Side-chain replacements in a minibinder against a bacterial glutaredoxin domain-containing protein

The starting design was a 66-residue minibinder that set a strand, a loop and a helix against a bacterial glutaredoxin domain-containing protein. All structures and binding effects described here were computed, and none was measured.

Target sequence: MKKVKIYTTTTCPYCRMEKDFLDSKKVQYEEVLIDHDTKAAQEMMNLSGQLGVPFTSVTDENGKEATILGFDKREIAYQIGISVD

Starting binder sequence: DVKIKIRIYINEKGRLGAKVELDDGDYIEFFQNYIFKGSEDDFRELFTAIKIAIALLLERRRKKQQ

This is the structural model for those sequences.
Amino acid sequence: MKKVKIYTTTTCPYCRMEKDFLDSKKVQYEEVLIDHDTKAAQEMMNLSGQLGVPFTSVTDENGKEATILGFDKREIAYQIGISVD
Amino acid sequence: DVKIKIRIYINEKGRLGAKVELDDGDYIEFFQNYIFKGSEDDFRELFTAIKIAIALLLERRRKKQQ
């Protein structure tokens, strides 16, 4: 089973849209809020090289990690292995 | 006191971003992951990202002084 982590802020509208998409597909994910947690923000900076949210990390069963910048529905669905519809 | 320069711009892909630079030359540059529309949400998210960048830069500076 793939592990899905989404980095967000409390006010981010595209982050809400991504969570709604994942919820509609019944995808389990961990939400990491960065706007009041410098360790979490540094973690995201290390992975993505920037501070734009949403930022999604998908780790497969072998520990291989794929990352997606922004709410790119097609790429997120591809990496998780679900349909965009 | 700590002096901070903030430069805000839109890149060639239409994304709003900023470069946040401390007076020791350390900086963070970032762009939003969506096209700038000029909405209140766009500006609020920019300010949130700038706040985070400042926090990260100040933490880096604190660690250098240890």
């Amino acid at each position: 089973m793939k592990k899905v982590k989404i980095y967000t802020t409390t006010t981010c509208p595209y982050c809400r849209m991504e969570k709604d998409f994942l919820d509609s597909k019944k995808v389990q994910y961990e939400e990491v809020l960065i706007d009041h947690d410098t360790k979490a923000a540094q973690e995201m900076m290390n992975l993505s090289g920037q501070l734009g949210v949403p930022f999604t990390s998908v780790t497969d069963e072998n520990g291989k990690e794929a990352t997606i910048l922004g709410f790119d529905k097609r790429e997120i669905a591809y990496q998780i292995g679900i349909s965009v519809d | 006191d700590v002096k901070i320069k903030i430069r805000i711009y839109i890149n060639e892909k239409g994304r709003l971003g900023a470069k946040v630079e401390l007076d020791d030359g350390d900086y963070i540059e970032f762009f939003q992951n969506y096209i700038f529309k000029g909405s209140e949400d766009d500006f609020r998210e920019l300010f949130t990202a700038i706040k985070i960048a400042i926090a990260l830069l100040l933490e880096r500076r604190r660690k250098k002084q240890q």

On the binder's third strand, I28 lay against target M45 and F30 against target L51. In the following loop, N33 hydrogen-bonded to the backbone of target G52 and touched L69 and G70, while binder Y34 and K37 met target Y14. From the helix, E45 hydrogen-bonded to target T9, T11 and the backbone of C12. Farther along, I52 covered target I34, D35 and L51, and binder L56 reached target A41 and Q42. Each design was compared with the best one so far, called the parent sequence, and its replacements were kept only if it improved on that parent.

With F30->M/Y34->H on the binder, predicted affinity decreased relative to the parent sequence. Binder F30 had rested on target L51, and binder Y34 on target Y14. The variant could not be placed reliably on the target, so its contacts were unknown, and either replacement could have been responsible.

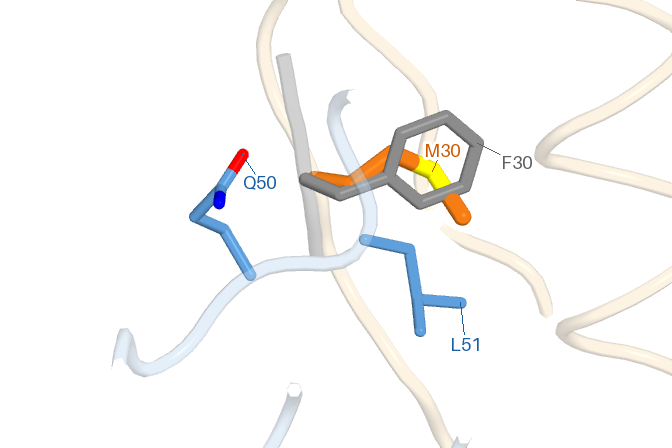
Binder F30->M near target Q50 and L51, with the old side chain in gray, the new one in orange and target residues in blue. Throughout, dashed lines are the polar contacts of just the one model drawn; some don't hold up in repeat predictions, and the text doesn't count them.

Modelled binding by the F30->M variant trailed that of the parent sequence. Methionine only grazed target L51, where phenylalanine had packed. A broad, rigid ring probably covers this leucine better than a flexible chain does.

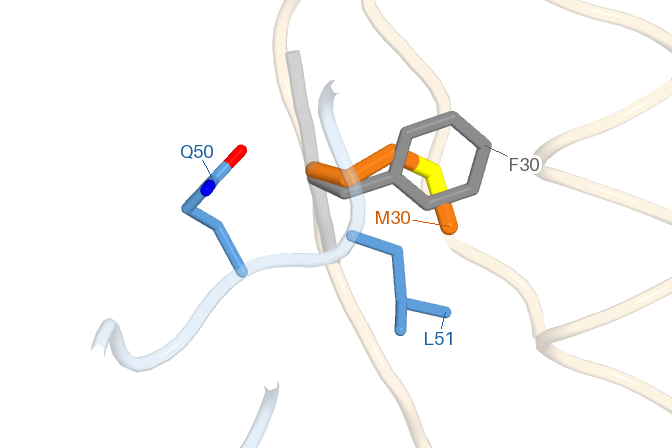
Binder F30->M beside target Q50 and L51.

N33->L pushed predicted binding sharply downward. The asparagine had hydrogen-bonded to the backbone of target G52 while fitting against L69 and G70. Leucine is similar in size but cannot form that bond, a likely cause of the loss, although no dependable bound structure was obtained to support this.

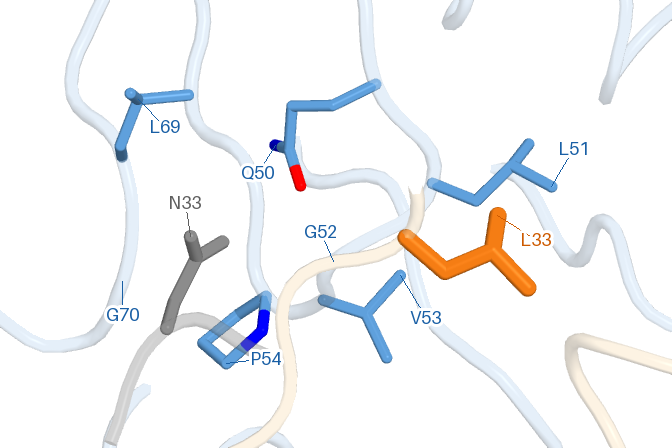
Binder N33->L, overlaid on the parent's pose, among target Q50, G52, V53, P54, L69 and G70.

F30->L/K51->Y on the binder brought computed binding down against the parent sequence. The design removed the ring lying on target L51 and put a tyrosine where binder K51 had only brushed target D35 and H36. Its placement was uncertain. The result fitted a preference for phenylalanine at position 30, but the tyrosine may also have mattered.

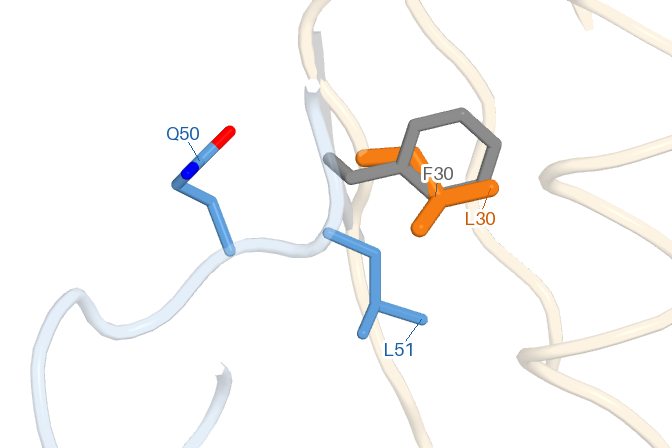
Binder F30->L beside target Q50 and L51.

The A49->L variant was compared with the parent sequence, and its predicted binding was judged better. From the helix, alanine had scarcely reached target L51, whereas leucine packed against it, plausibly burying more nonpolar surface. Binder Y34 also gained contact with target P13, and binder T48 a hydrogen bond to target T11, though I28 left target M45. This design became the parent sequence.

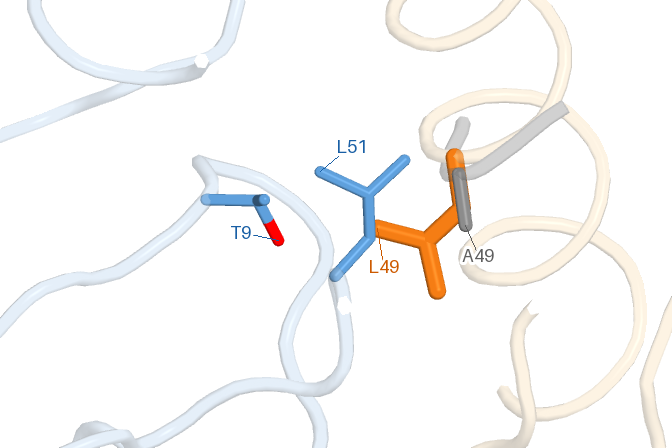
Binder A49->L with target T9 and L51.

Y9->Q/E45->N left the design about as good a binder in the prediction. Binder position 9 made no lasting target contact in either form. N45 kept the glutamate's hydrogen bonds to target T9, T11 and the C12 backbone, suggesting that a neutral amide could serve this site. The pair was not kept.

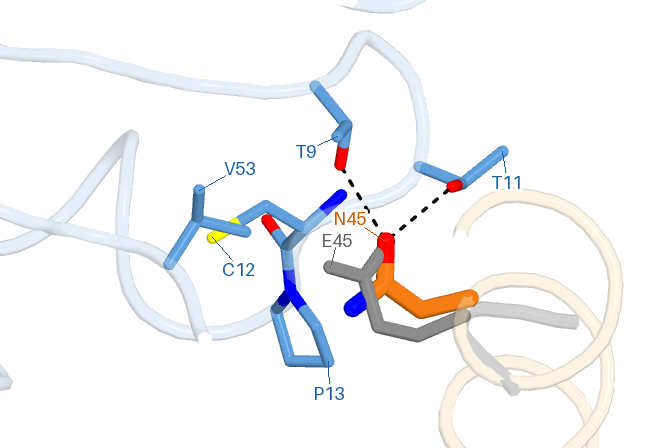
Binder E45->N with target T9, T11, C12 and P13.

With I35->P/E45->N on the binder, predicted affinity increased relative to the parent sequence. N45 held the bonds to target T9 and T11, though not the one to the C12 backbone. P35 only skimmed target Y14, but the backbone of binder F31 gained a hydrogen bond to target Q50, and binder I28 settled against target M45 and L51. Proline restricts the backbone and may have steadied the loop, although it was not tested alone. Both replacements were carried forward.

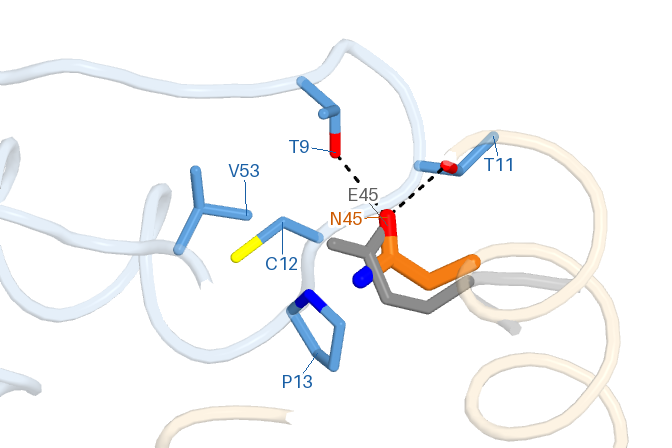
Binder E45->N facing target T9, T11, C12, P13 and V53.

Computed binding by the N33->T/Y34->I variant fell far behind that of the parent sequence. In the parent, N33 hydrogen-bonded to target Q50 and the backbones of G52 and P54. Threonine kept the same packing partners but exchanged those bonds for one to the target V53 backbone, while the new isoleucine still touched target P13 and Y14. Loss of the amide's bonds is a plausible cause, consistent with N33->L, but loss of the tyrosine ring may have added to it.

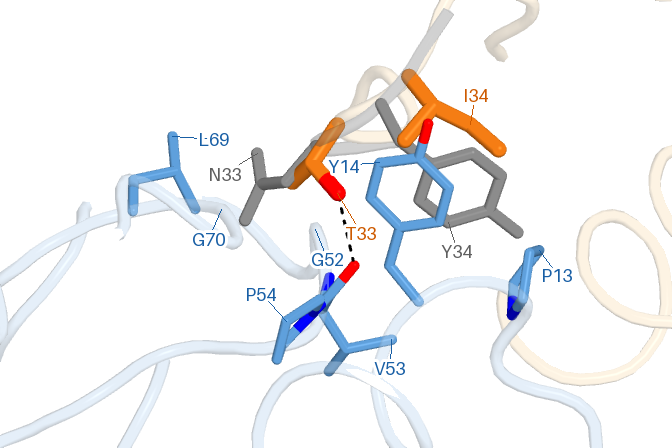
Binder N33->T/Y34->I with target P13, Y14, G52, V53 and P54.

F31->L/L49->V drove expected binding steeply downward. The backbone bond from binder position 31 to target Q50 disappeared, as did the bond from binder N33 to Q50. Valine packed against target L51, which L49 touched only lightly in this parent, but binder I52 lost its own contact there. The strand and helix may have shifted, and the damage could not be assigned to either replacement.

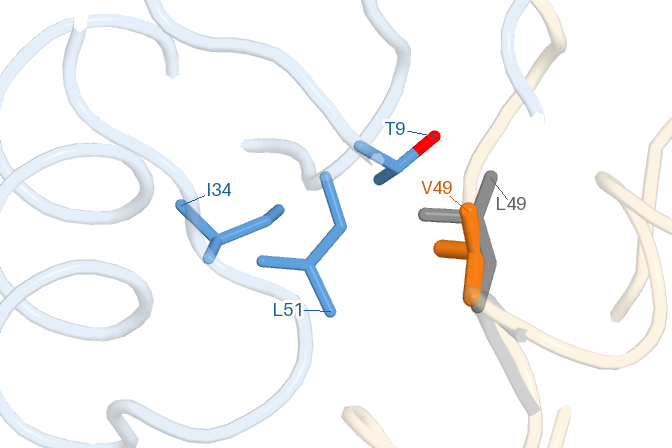
Binder L49->V with target T9, I34 and L51.

N45->M/A55->T on the binder put predicted binding far below the parent sequence. Methionine lay against target T9 and C12 without the hydrogen bonds to T9 and T11, and binder F31 and N33 lost their bonds to target Q50. Binder T55 made fuller contact with target T38. Depriving the two target hydroxyls of their partner seems the likelier cost, though this design did not separate the replacements.

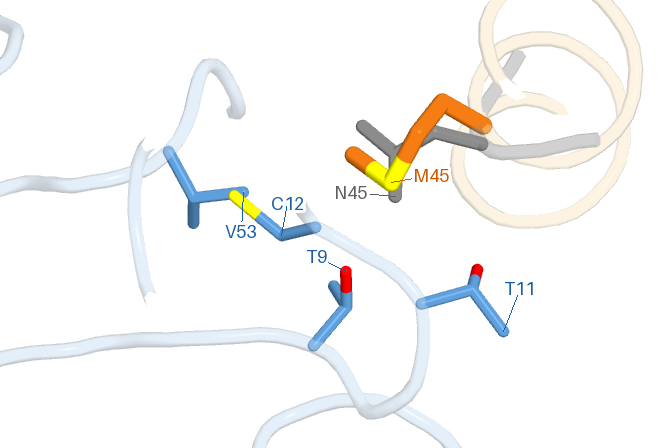
Binder N45->M with target T9, T11, C12 and V53.

The K64->R variant was weighed against the parent sequence, and its computed binding was judged about equivalent. Neither side chain made steady contact with the target from this spot near the binder's C-terminus, and the positive charge was preserved. K64 stayed.

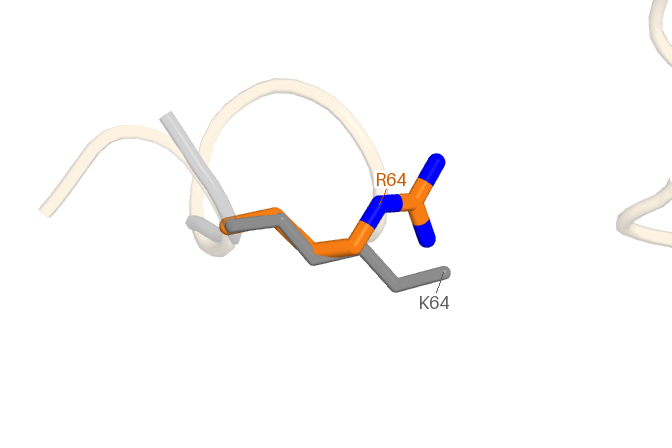
Binder K64->R, with no target residue near enough to be drawn.

Y34->D/L56->P left the design a much weaker predicted binder. Aspartate gave up contact with target P13, although it touched Y14 and G70 and bonded to the F71 backbone. Proline lost the leucine's contacts with target T38 and L51, and binder E59 lost its hydrogen bond to T38. Proline lacks the backbone NH that a helix relies on, so it may have distorted this stretch, in addition to any cost of removing the tyrosine.

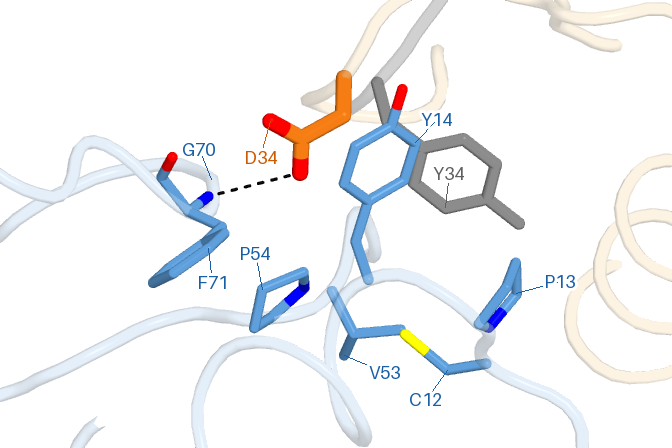
Binder Y34->D with target P13, Y14, G70 and F71.

With P35->I/A55->V on the binder, modelled affinity decreased relative to the parent sequence. Restoring isoleucine removed the light touch on target Y14. Valine pressed against target T38, while binder L56 moved off target L51 and gained contact with A41. Either a looser loop or added bulk at position 55 could account for the decline.

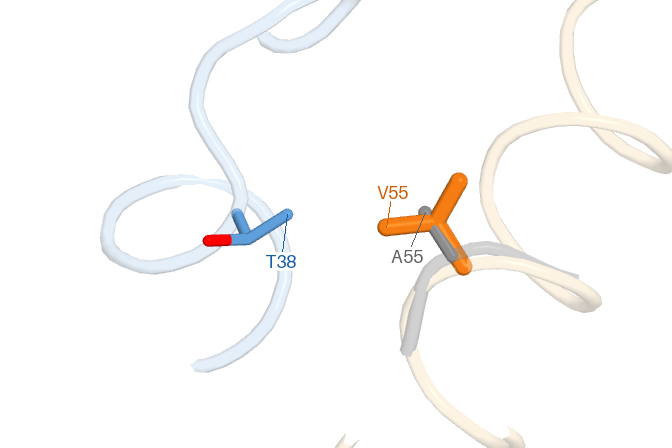
Binder A55->V beside target T38.

Predicted binding by the I52->V variant resembled that of the parent sequence. The shorter side chain lost target I34 but still covered target D35 and L51, and binder L56 picked up target A41. The position apparently tolerated a slightly smaller nonpolar residue. I52 was retained.

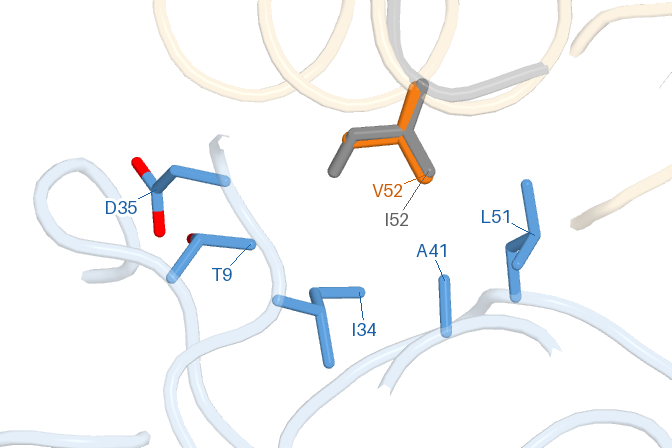
Binder I52->V with target I34, D35, A41 and L51.

A53->L sent computed binding sharply downward. Leucine packed against target L51, which alanine had hardly reached, but binder I28 and L56 both lost their contacts with that residue. The same replacement had helped at position 49. Here the extra bulk probably crowded out neighbours that were already covering the target leucine.

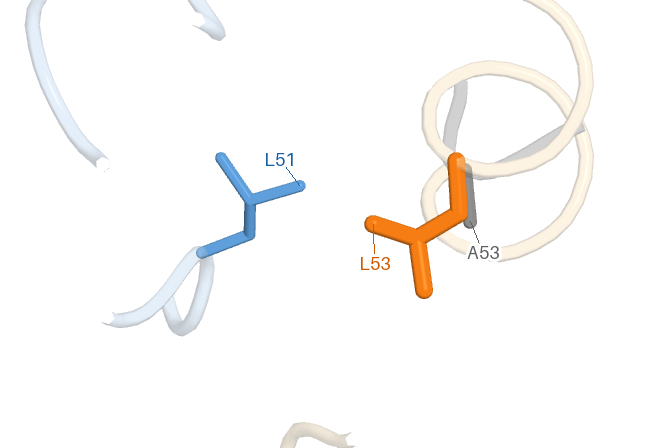
Binder A53->L beside target L51.

N45->L on the binder took predicted binding far below the parent sequence. Leucine touched target T9 and C12 but could not hydrogen-bond to T9 or T11. Binder F31 also lost its bond to target Q50, and binder N33 its bond to the target P54 backbone. As a lone replacement, this gave cleaner evidence than the methionine design that position 45 needs a polar group.

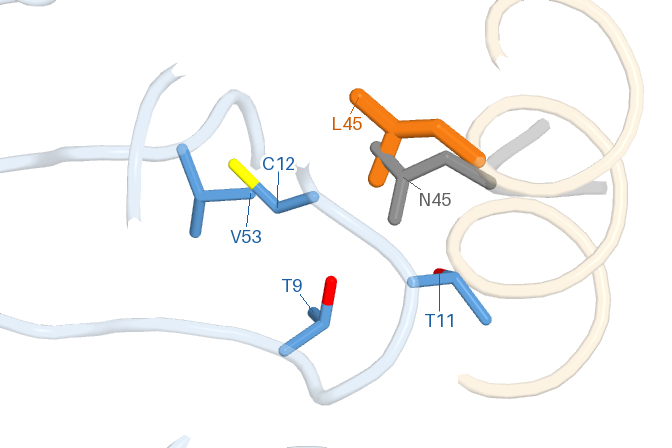
Binder N45->L with target T9, T11, C12 and V53.

The F31->D/I52->T variant was set against the parent sequence, and its modelled binding was judged far worse. Aspartate at binder position 31 lost the backbone bond to target Q50, as leucine had. Threonine kept contact with target L51 but lost target I34 and D35. Both designs that replaced F31 fared badly, hinting that its ring helps position the strand, but each also carried a replacement in the helix.

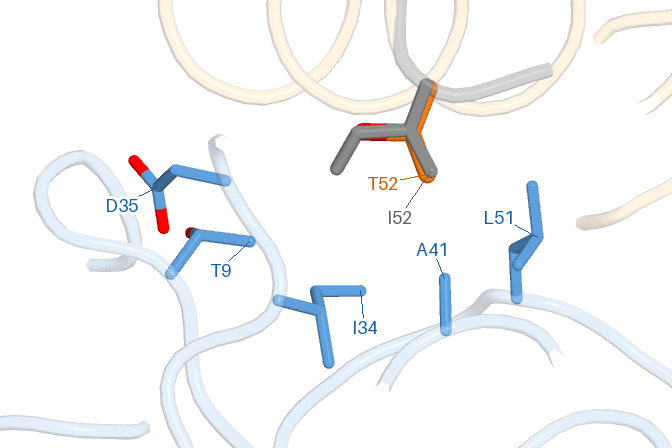
Binder I52->T with target I34, D35 and L51.

L56->K left the design a weaker binder in the prediction. Lysine hydrogen-bonded to target Q42 and lay along Q42 and M45, giving up the leucine's packing against target T38 and L51. The new polar bond apparently did not repay the lost nonpolar contact.

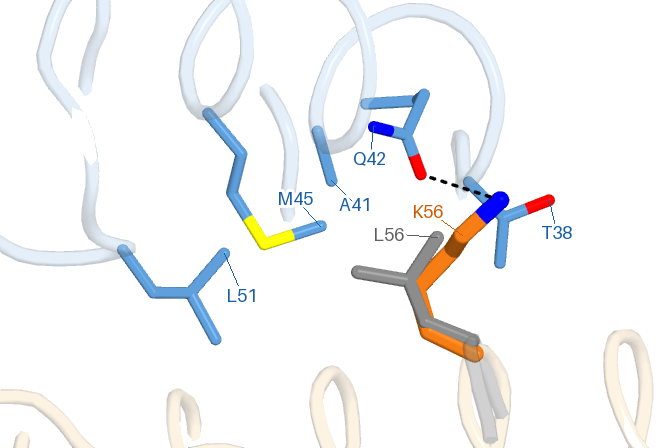
Binder L56->K with target T38, Q42, M45 and L51.

With K37->H/N45->D on the binder, predicted affinity increased relative to the parent sequence. Histidine kept the hydrogen bond to target Y14, aspartate kept those to target T9 and T11, and binder P35 now packed against Y14. A short carboxylate may be a particularly good acceptor for the two hydroxyls, but the nearly unchanged contacts did not explain the gain or show which replacement produced it. Both were kept.

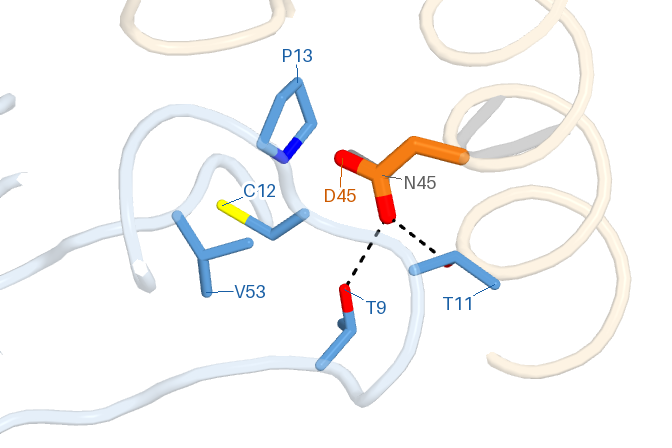
Binder N45->D with target T9, T11, C12 and P13.

That design was the best overall. It carried I35->P/K37->H/E45->D/A49->L relative to the start, had a confidently modelled interface and was predicted to bind far better than the starting design.

Final binder sequence: DVKIKIRIYINEKGRLGAKVELDDGDYIEFFQNYPFHGSEDDFRDLFTLIKIAIALLLERRRKKQQ

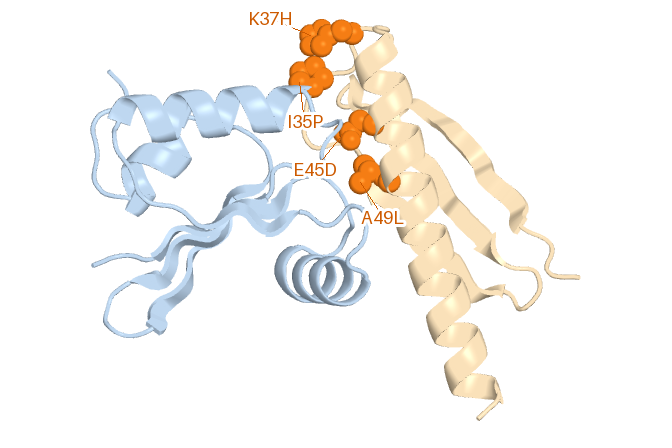
The whole final complex, with the target in pale blue, the binder in pale orange and side chains that differ from the start as orange spheres.

The predictions favor a binder with two polar anchors. Position 33 is best served by asparagine, which bonded to target Q50 and the backbones of G52 and P54. Position 45 needs a hydrogen-bonding partner for target T9 and T11. Glutamate, asparagine and aspartate all filled that role, with aspartate in the best design. Between the anchors, the favored loop sets Y34, P35 and H37 around target Y14, while on the strand F31 offers its backbone to target Q50.

The predictions also favor closely fitted nonpolar cover around target L51, supplied by binder I28, phenylalanine at 30, leucine at 49 and 56, and isoleucine or valine at 52, with position 53 kept small. They argue against nonpolar residues at either anchor, methionine at 30, bulk at 53 and lysine at 56. Replacing F31 or Y34, enlarging A55 and putting proline in the helix also look unfavorable, though these were seen only alongside other replacements.